The starting design is a 94-residue minibinder that lays its β-strands and loops against a mostly helical patch of its target, a glyoxalase-related protein domain-containing protein from Hyphomicrobiales.

Target: MRKPASHLTTSDLKTEAREYRAAQLDAGRPISHAQSLEMVARFHGFRDWNTAAGVLPVTRGPAFAVSQRIEGTFLKQKFTGTIIGVAALGAGDMFKLTIQFDEPVDVVTFDSFSAFRHRVDATVTRNGISPSRTSDGEPHMVIANPQ

Starting design: SIIFQFKNFEVEVALLGKTVDVWLYNKKGEMVLEIELVSKDAKEIFDLMVKYVKELKAKGPSEEESIDALLAEAEKLQKKFPDVEVNIQEFSPQ

Backbone model:
Amino acid sequence: MRKPASHLTTSDLKTEAREYRAAQLDAGRPISHAQSLEMVARFHGFRDWNTAAGVLPVTRGPAFAVSQRIEGTFLKQKFTGTIIGVAALGAGDMFKLTIQFDEPVDVVTFDSFSAFRHRVDATVTRNGISPSRTSDGEPHMVIANPQ
Amino acid sequence: SIIFQFKNFEVEVALLGKTVDVWLYNKKGEMVLEIELVSKDAKEIFDLMVKYVKELKAKGPSEEESIDALLAEAEKLQKKFPDVEVNIQEFSPQ
Repeated sequence: MRKPASHLTTSDLKTEAREYRAAQLDAGRPISHAQSLEMVARFHGFRDWNTAAGVLPVTRGPAFAVSQRIEGTFLKQKFTGTIIGVAALGAGDMFKLTIQFDEPVDVVTFDSFSAFRHRVDATVTRNGISPSRTSDGEPHMVIANPQ
Repeated sequence: SIIFQFKNFEVEVALLGKTVDVWLYNKKGEMVLEIELVSKDAKEIFDLMVKYVKELKAKGPSEEESIDALLAEAEKLQKKFPDVEVNIQEFSPQ
């Protein structure tokens, strides 16, 4: 399936174009690689390859970095903080982050009890969104300004 | 783009905006080499590369000789156009 536009790079589209050209050749329909680039750009909603290449980054930068300043929500509580640990998981599409909060975050909503955290580990996508969710469907972690 | 048919491989040269791309395909049609030259002078570089590949084809080189020749020509063009950015990727065929 196609990646969301927020994850696309020209490197990704070049790979798709090589695969597209190879598939067309196997089916008896040889095309040039330049034509394959145009077709792949249009599959992703761009007018042409030059438009796609002018908009998209060449490669993905690091999704997250140690010392990176971030803000977001953890269990619906707003936070600001610093990433102090990063581990890429699986094929590199998930990241385990260790986040040091600027101010402790209360992770419990009971009136008579508080459990403050100064740091947490959270697993997120490149877009900064955890797959785990609260009972009402909100992600446990949302980073508002991922790289 | 211009495709040059060698004995058992192809070379494609394309001008795509500020980029000149040179691609080499083995006899199965798989890409083996990509050379990308990025420059404000891309049109002139394209014309020079097309001329070079035409001359190269006339010599009847092997695929390996052509890879070496194309890499050497990219280096020569980088010296002639010092502001050009050269990106090279080689692929292992399946």

The binder's E10 forms a salt bridge with target R21, and its E34 and E36 pair with target K14. Binder E12 and W23 sit by target H33 and A34, while M31 and F91 rest on target R18 and L16 reaches target W49. Nobody has measured binding here: every structure and outcome is a computed prediction.

Binder E12, on strand 2, lies against target S32 and H33 and hydrogen-bonds to the backbone of H33 and A34. True or false: the E12Q variant is predicted to bind less tightly than the starting design. True. Glutamine keeps the S32 contact and the bond to H33 but loses the bond to A34. Binder Y25 picks up H33, while I3 leaves S32. A carboxylate probably suits the exposed backbone NH groups at the start of this target helix better than an amide does. The starting design remains the current lead.

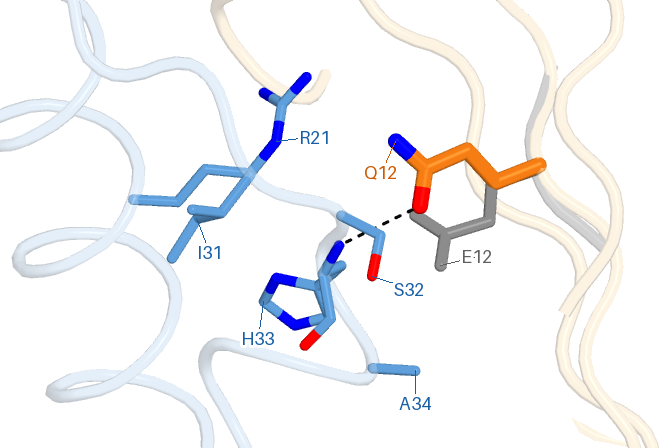
E12Q near target S32, H33 and A34, with the old side chain gray, the new one orange and target residues blue. Only one of the repeated predictions is pictured each time, with dashes for its possible hydrogen bonds; the discussion ignores those that don't recur across predictions.

Binder M49, in helix 1, has no steady contact with the target. Could M49L boost predicted affinity? No, it stays about level. Leucine makes no lasting contact either, as expected of a conservative replacement away from the interface, and it is not kept.

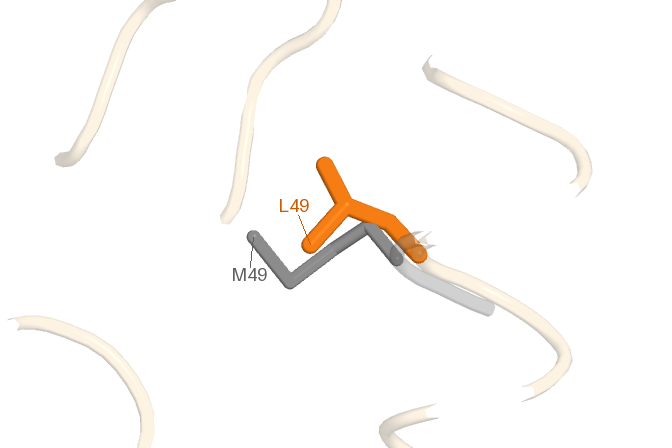
M49L, with no target residue near enough to draw.

The binder's loop residue G17 grazes target N50, Y25 on strand 3 rests on target R21, and loop residue M31 touches target R18 and H33. Do G17N, Y25F and M31E together weaken the modelled interaction? Yes, and the trio is dropped. N17 gains a backbone hydrogen bond with N50, F25 adds H33, and E31 forms a salt bridge with R18 but gives up H33. That lost packing may outweigh the gains, though this trial cannot single out a cause.

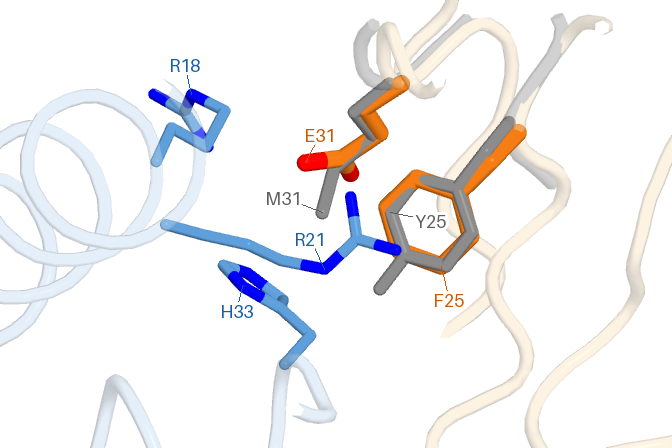
M31E and Y25F with target R18, R21 and H33.

Binder L16, in a loop, leans on target W49, E36 on strand 4 pairs with target K14, and F91 on strand 5 covers target R18. Do L16E, E36K and F91Y make a better predicted binder? No, a far worse one, which cannot be placed reliably on the target. Lysine facing K14 and a charge beside W49 are both plausible, unproven causes.

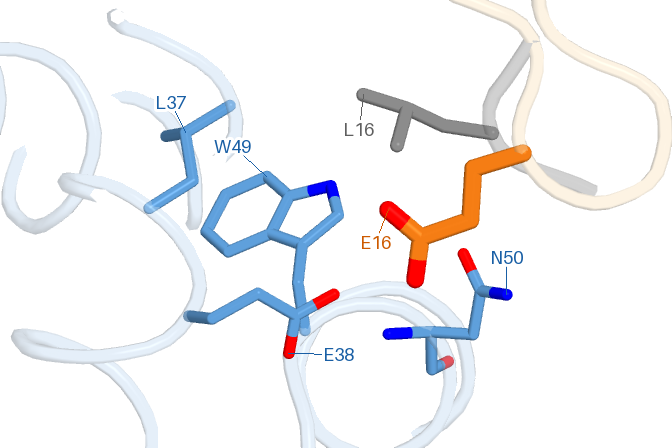
L16E, laid onto the earlier pose, with target L37, E38, W49 and N50.

Binder M31 spans target R18 and H33. True or false: M31Q is expected to bind less tightly than the current lead. True. Glutamine holds R18 but loses H33, as glutamate did. Methionine's flexible, nonpolar end seems better suited to lying against the histidine ring.

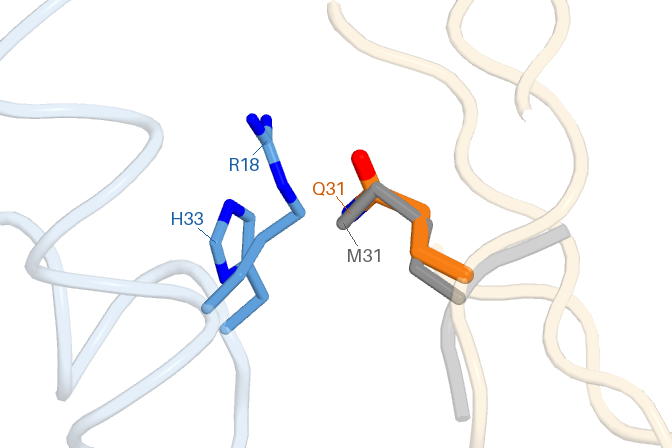
M31Q with target R18 and H33.

Binder I3, on strand 1, touches target S32, W23 on strand 3 covers target H33, A34 and L37, and E36 pairs with target K14. Could I3T, W23N and E36D raise predicted affinity? No, it falls sharply, and the binder's position becomes uncertain. All three side chains shrink. Losing tryptophan's broad face is a likely contributor, but its share is not isolated.

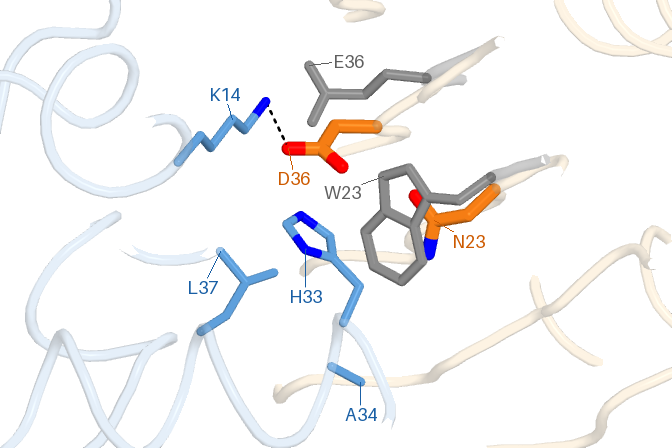
W23N and E36D with target K14, H33, A34 and L37.

The binder's first residue, S1, brushes target S32 and A34, A14 on strand 2 brushes A34, and F91 rests on target R18. Do S1G, A14S and F91L weaken the computed interaction? Yes, severely, leaving no dependable binding arrangement. F91 had the firmest contact, so losing its ring is a reasonable suspect, though the other replacements may matter.

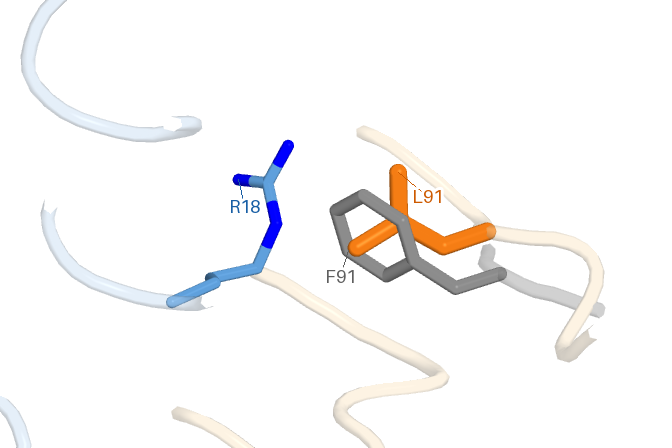
F91L beside target R18.

Binder Y25 lies against target R21. Does Y25G make a better binder in the prediction? No, a worse one. Glycine has no steady contact, and the binder shifts. Its L16, K18 and D21 find target E38, N50 and H33 respectively, but I3 and E12 slip off target S32 and W23 off A34. The ring probably helps seat the sheet, and glycine may also loosen the strand.

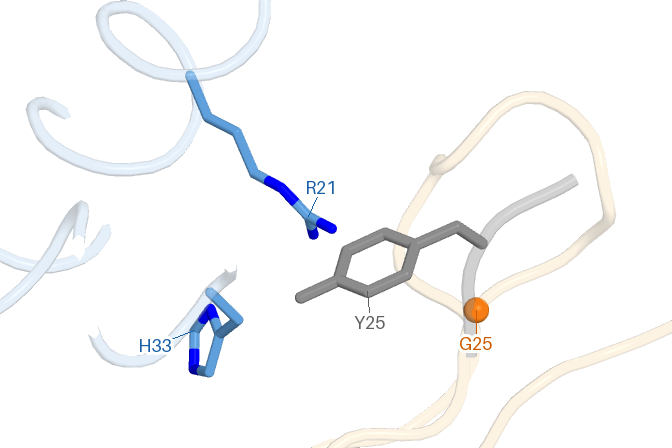
Y25G with target R21 and H33.

Binder F91 sits on target R18. True or false: F91Q alone is predicted to bind less tightly than the current lead. True, and by a wide margin, with no trustworthy placement on the target. This trial isolates position 91. An aromatic face can stack on arginine's flat, positive end, which glutamine presumably cannot do as well.

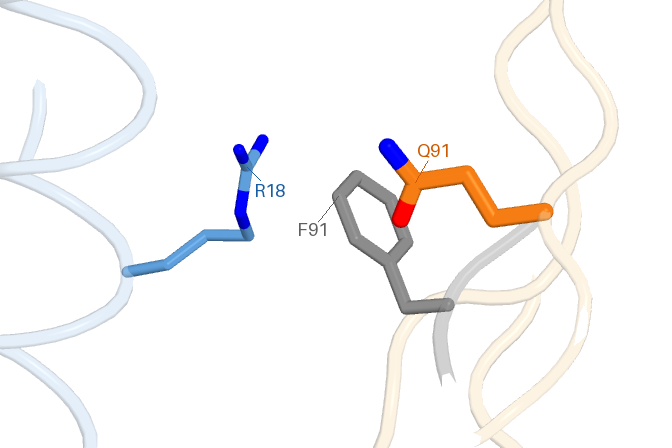
F91Q beside target R18.

Binder E12 bonds to the backbone of target H33 and A34, the backbone of loop residue G29 bonds to target R21, and F91 contacts target R18. Could E12Y, G29Q and F91E boost modelled affinity? No, it drops steeply, and no convincing complex emerges. The variant removes both a carboxylate and a ring that earlier single replacements favored, and the loop may miss glycine's flexibility too.

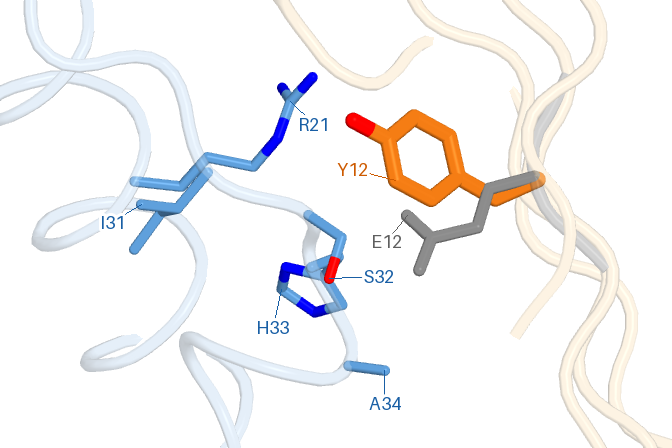
E12Y, laid onto the earlier pose, with target R21, S32, H33 and A34.

Binder L16 touches target W49, G17 only skims target N50, and E90 on strand 5 has no regular partner. Do L16Y, G17N and E90F weaken the predicted interaction? No, it tightens, and this variant becomes the current lead. Y16 lies against both W49 and N50, and N17 hydrogen-bonds to N50 through backbone and side chain. F90 reaches target T125, I129 and P131, with a backbone bond to N127. The binder shifts, losing its I3 contact with target S32, its E12 packing on H33 and its E10 salt bridge to R21. The added contact surface probably compensates, but the credit belongs to the group.

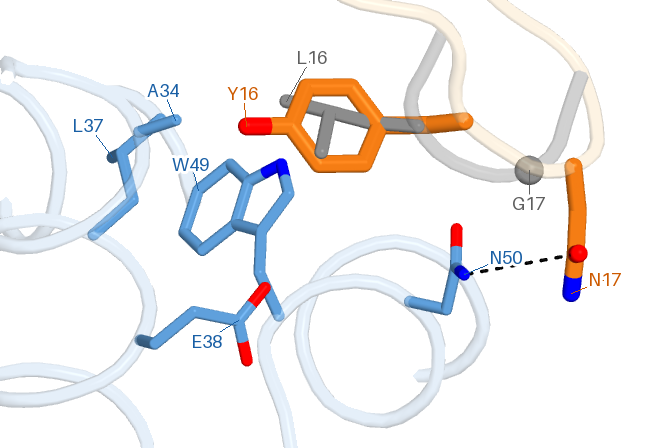
L16Y and G17N with target L37, E38, W49 and N50, the old binder laid onto the new pose.

In this new lead, binder Y25 still rests on target R21. Does Y25F make it a better predicted binder? Yes, and the replacement is carried forward. F25 contacts both R21 and target H33, while binder E10 regains its salt bridge and E12 its packing on H33. Shedding the hydroxyl seems to let the ring settle between the two target residues. Y25F also belonged to an earlier trio that fared worse, so a group's result can hide a useful member.

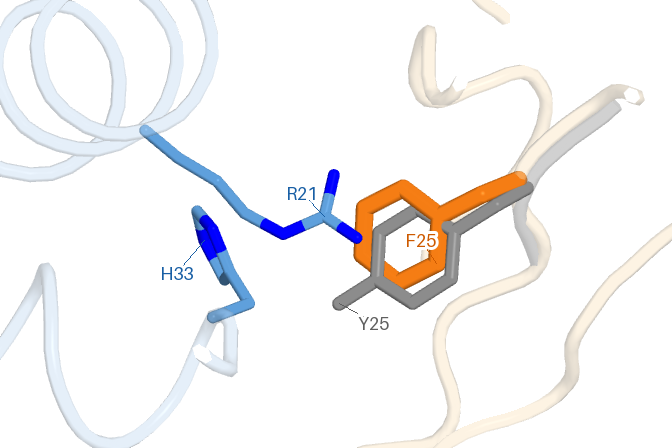
Y25F with target R21 and H33.

Binder E10, on strand 2, pairs with target R21 and E36 with target K14, while Q89 on strand 5 has no steady partner. True or false: E10K, E36K and Q89K together give weaker predicted binding than the current lead. True, far weaker. The binder shifts, both salt bridges vanish, K36 sits close to the like-charged K14, and K10 and K89 find no lasting contact. Adding positive charge opposite a basic patch is the likely problem.

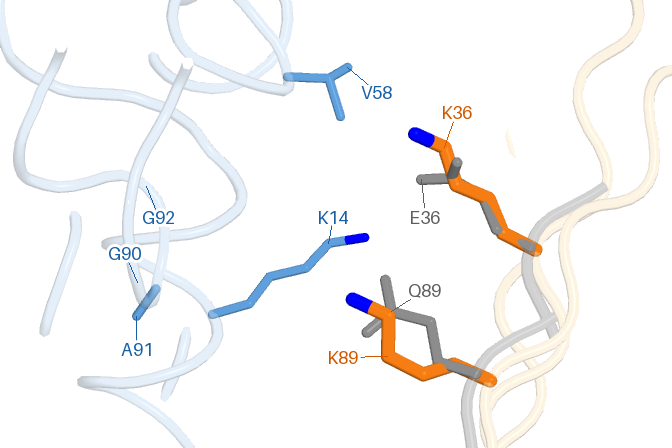
E36K and Q89K with target K14, V58, G90, A91 and G92.

Binder F91 still rests on target R18. Could F91Y boost computed affinity? No, it stays roughly level, and F91 is retained. Tyrosine preserves the packing and adds a hydrogen bond to R18 without evident benefit. The ring appears to be what counts, which also suggests that F91Y was not the main trouble when combined with L16E and E36K.

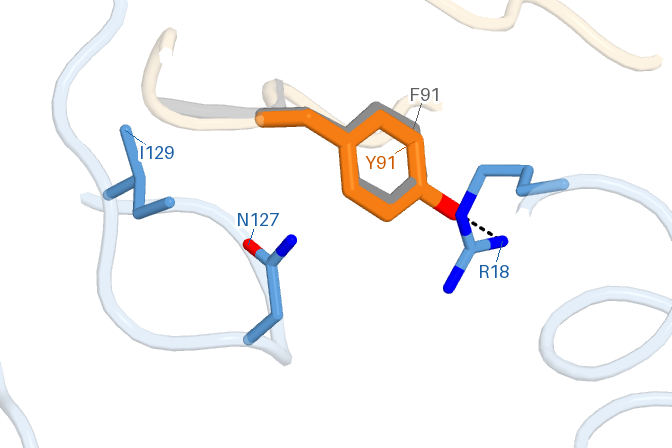
F91Y with target R18, N127 and I129, the old binder laid onto the new pose.

Binder I3 now only grazes target S32, F25 touches target R21 and H33, and I88 on strand 5 has no steady target contact. Do I3M, F25R and I88M weaken the modelled interaction? Yes, greatly, and the binder has no reliable position. Arginine in place of the ring could repel R21, though losing two strand-favoring isoleucines might also unsettle the sheet.

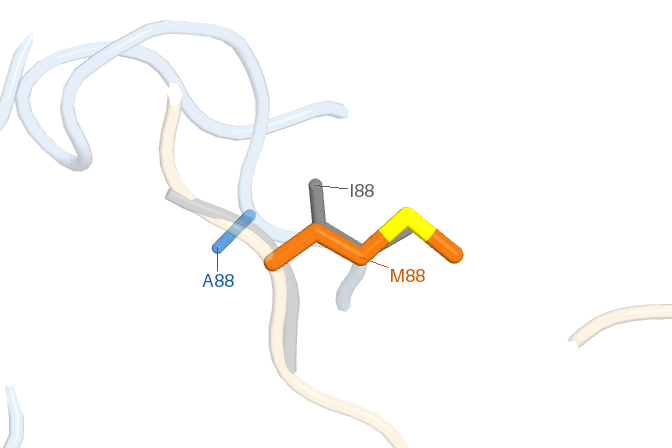
I88M, laid onto the earlier pose, near target A88.

Binder M31 continues to bridge target R18 and H33. Does M31D make a better predicted binder? No, a worse one. Aspartate touches R18 and forms a salt bridge with target R21, but loses H33. Binder E10 loses R21 and W23 loses target A34, and new contacts elsewhere, including binder D21 with target K14, do not compensate. Every polar replacement tried here gives up H33, suggesting that this packing matters more than another charge pair.

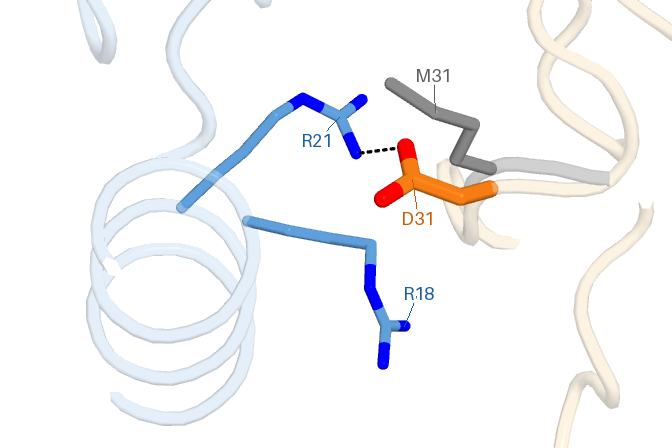
M31D with target R18 and R21, the old binder laid onto the new pose.

Binder W23 covers target H33, A34 and L37. True or false: W23Y is expected to bind less tightly than the current lead. True. Tyrosine keeps only H33, and binder Y16 trades target N50 for L37. A single ring is apparently too small to cover what tryptophan does.

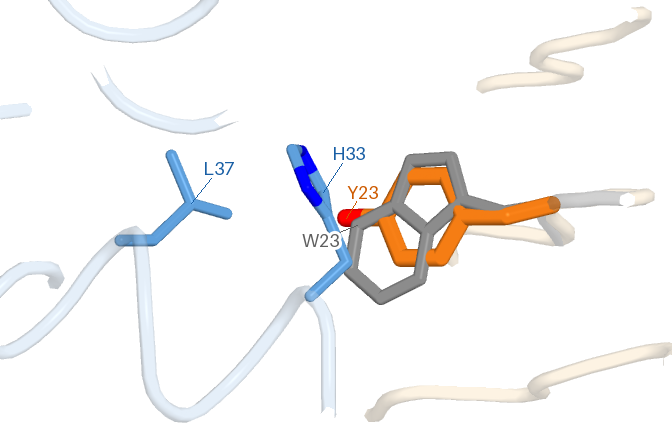
W23Y with target H33 and L37, the old binder laid onto the new pose.

The best design overall carries L16Y, G17N, Y25F and E90F. It is predicted to bind far better than the start, with a confidently modelled interface.

Final design: SIIFQFKNFEVEVALYNKTVDVWLFNKKGEMVLEIELVSKDAKEIFDLMVKYVKELKAKGPSEEESIDALLAEAEKLQKKFPDVEVNIQFFSPQ

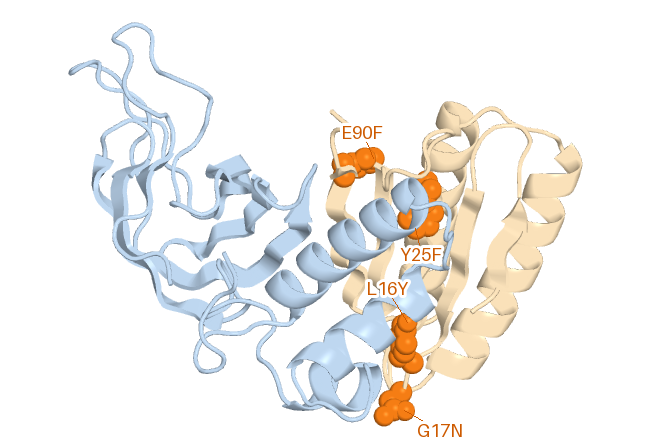
The final complex, with the target pale blue, the binder pale orange and side chains that differ from the start as orange spheres.

For this target, the predictions favor a nonpolar, largely aromatic center on the binder: tryptophan at 23 over target H33, A34 and L37, phenylalanine at 25 against R21 and H33, methionine at 31 across R18 and H33, and phenylalanine or tyrosine at 91 on R18. Around it they favor acidic side chains, with binder E12 at the backbone of target H33 and A34, E10 opposite R21, and E34 and E36 opposite K14. Binder G29 adds a backbone bond to R21.

Binder Y16 and N17 extend the interface to target W49 and N50. They helped as a group with F90, whose contacts are not among the steady ones in the final complex. The predictions argue against positive charges facing target K14 and R21, smaller side chains at binder 23, loss of the ring at 25 or 91, neutralizing E12, and polar replacements at 31, even ones that gain a salt bridge.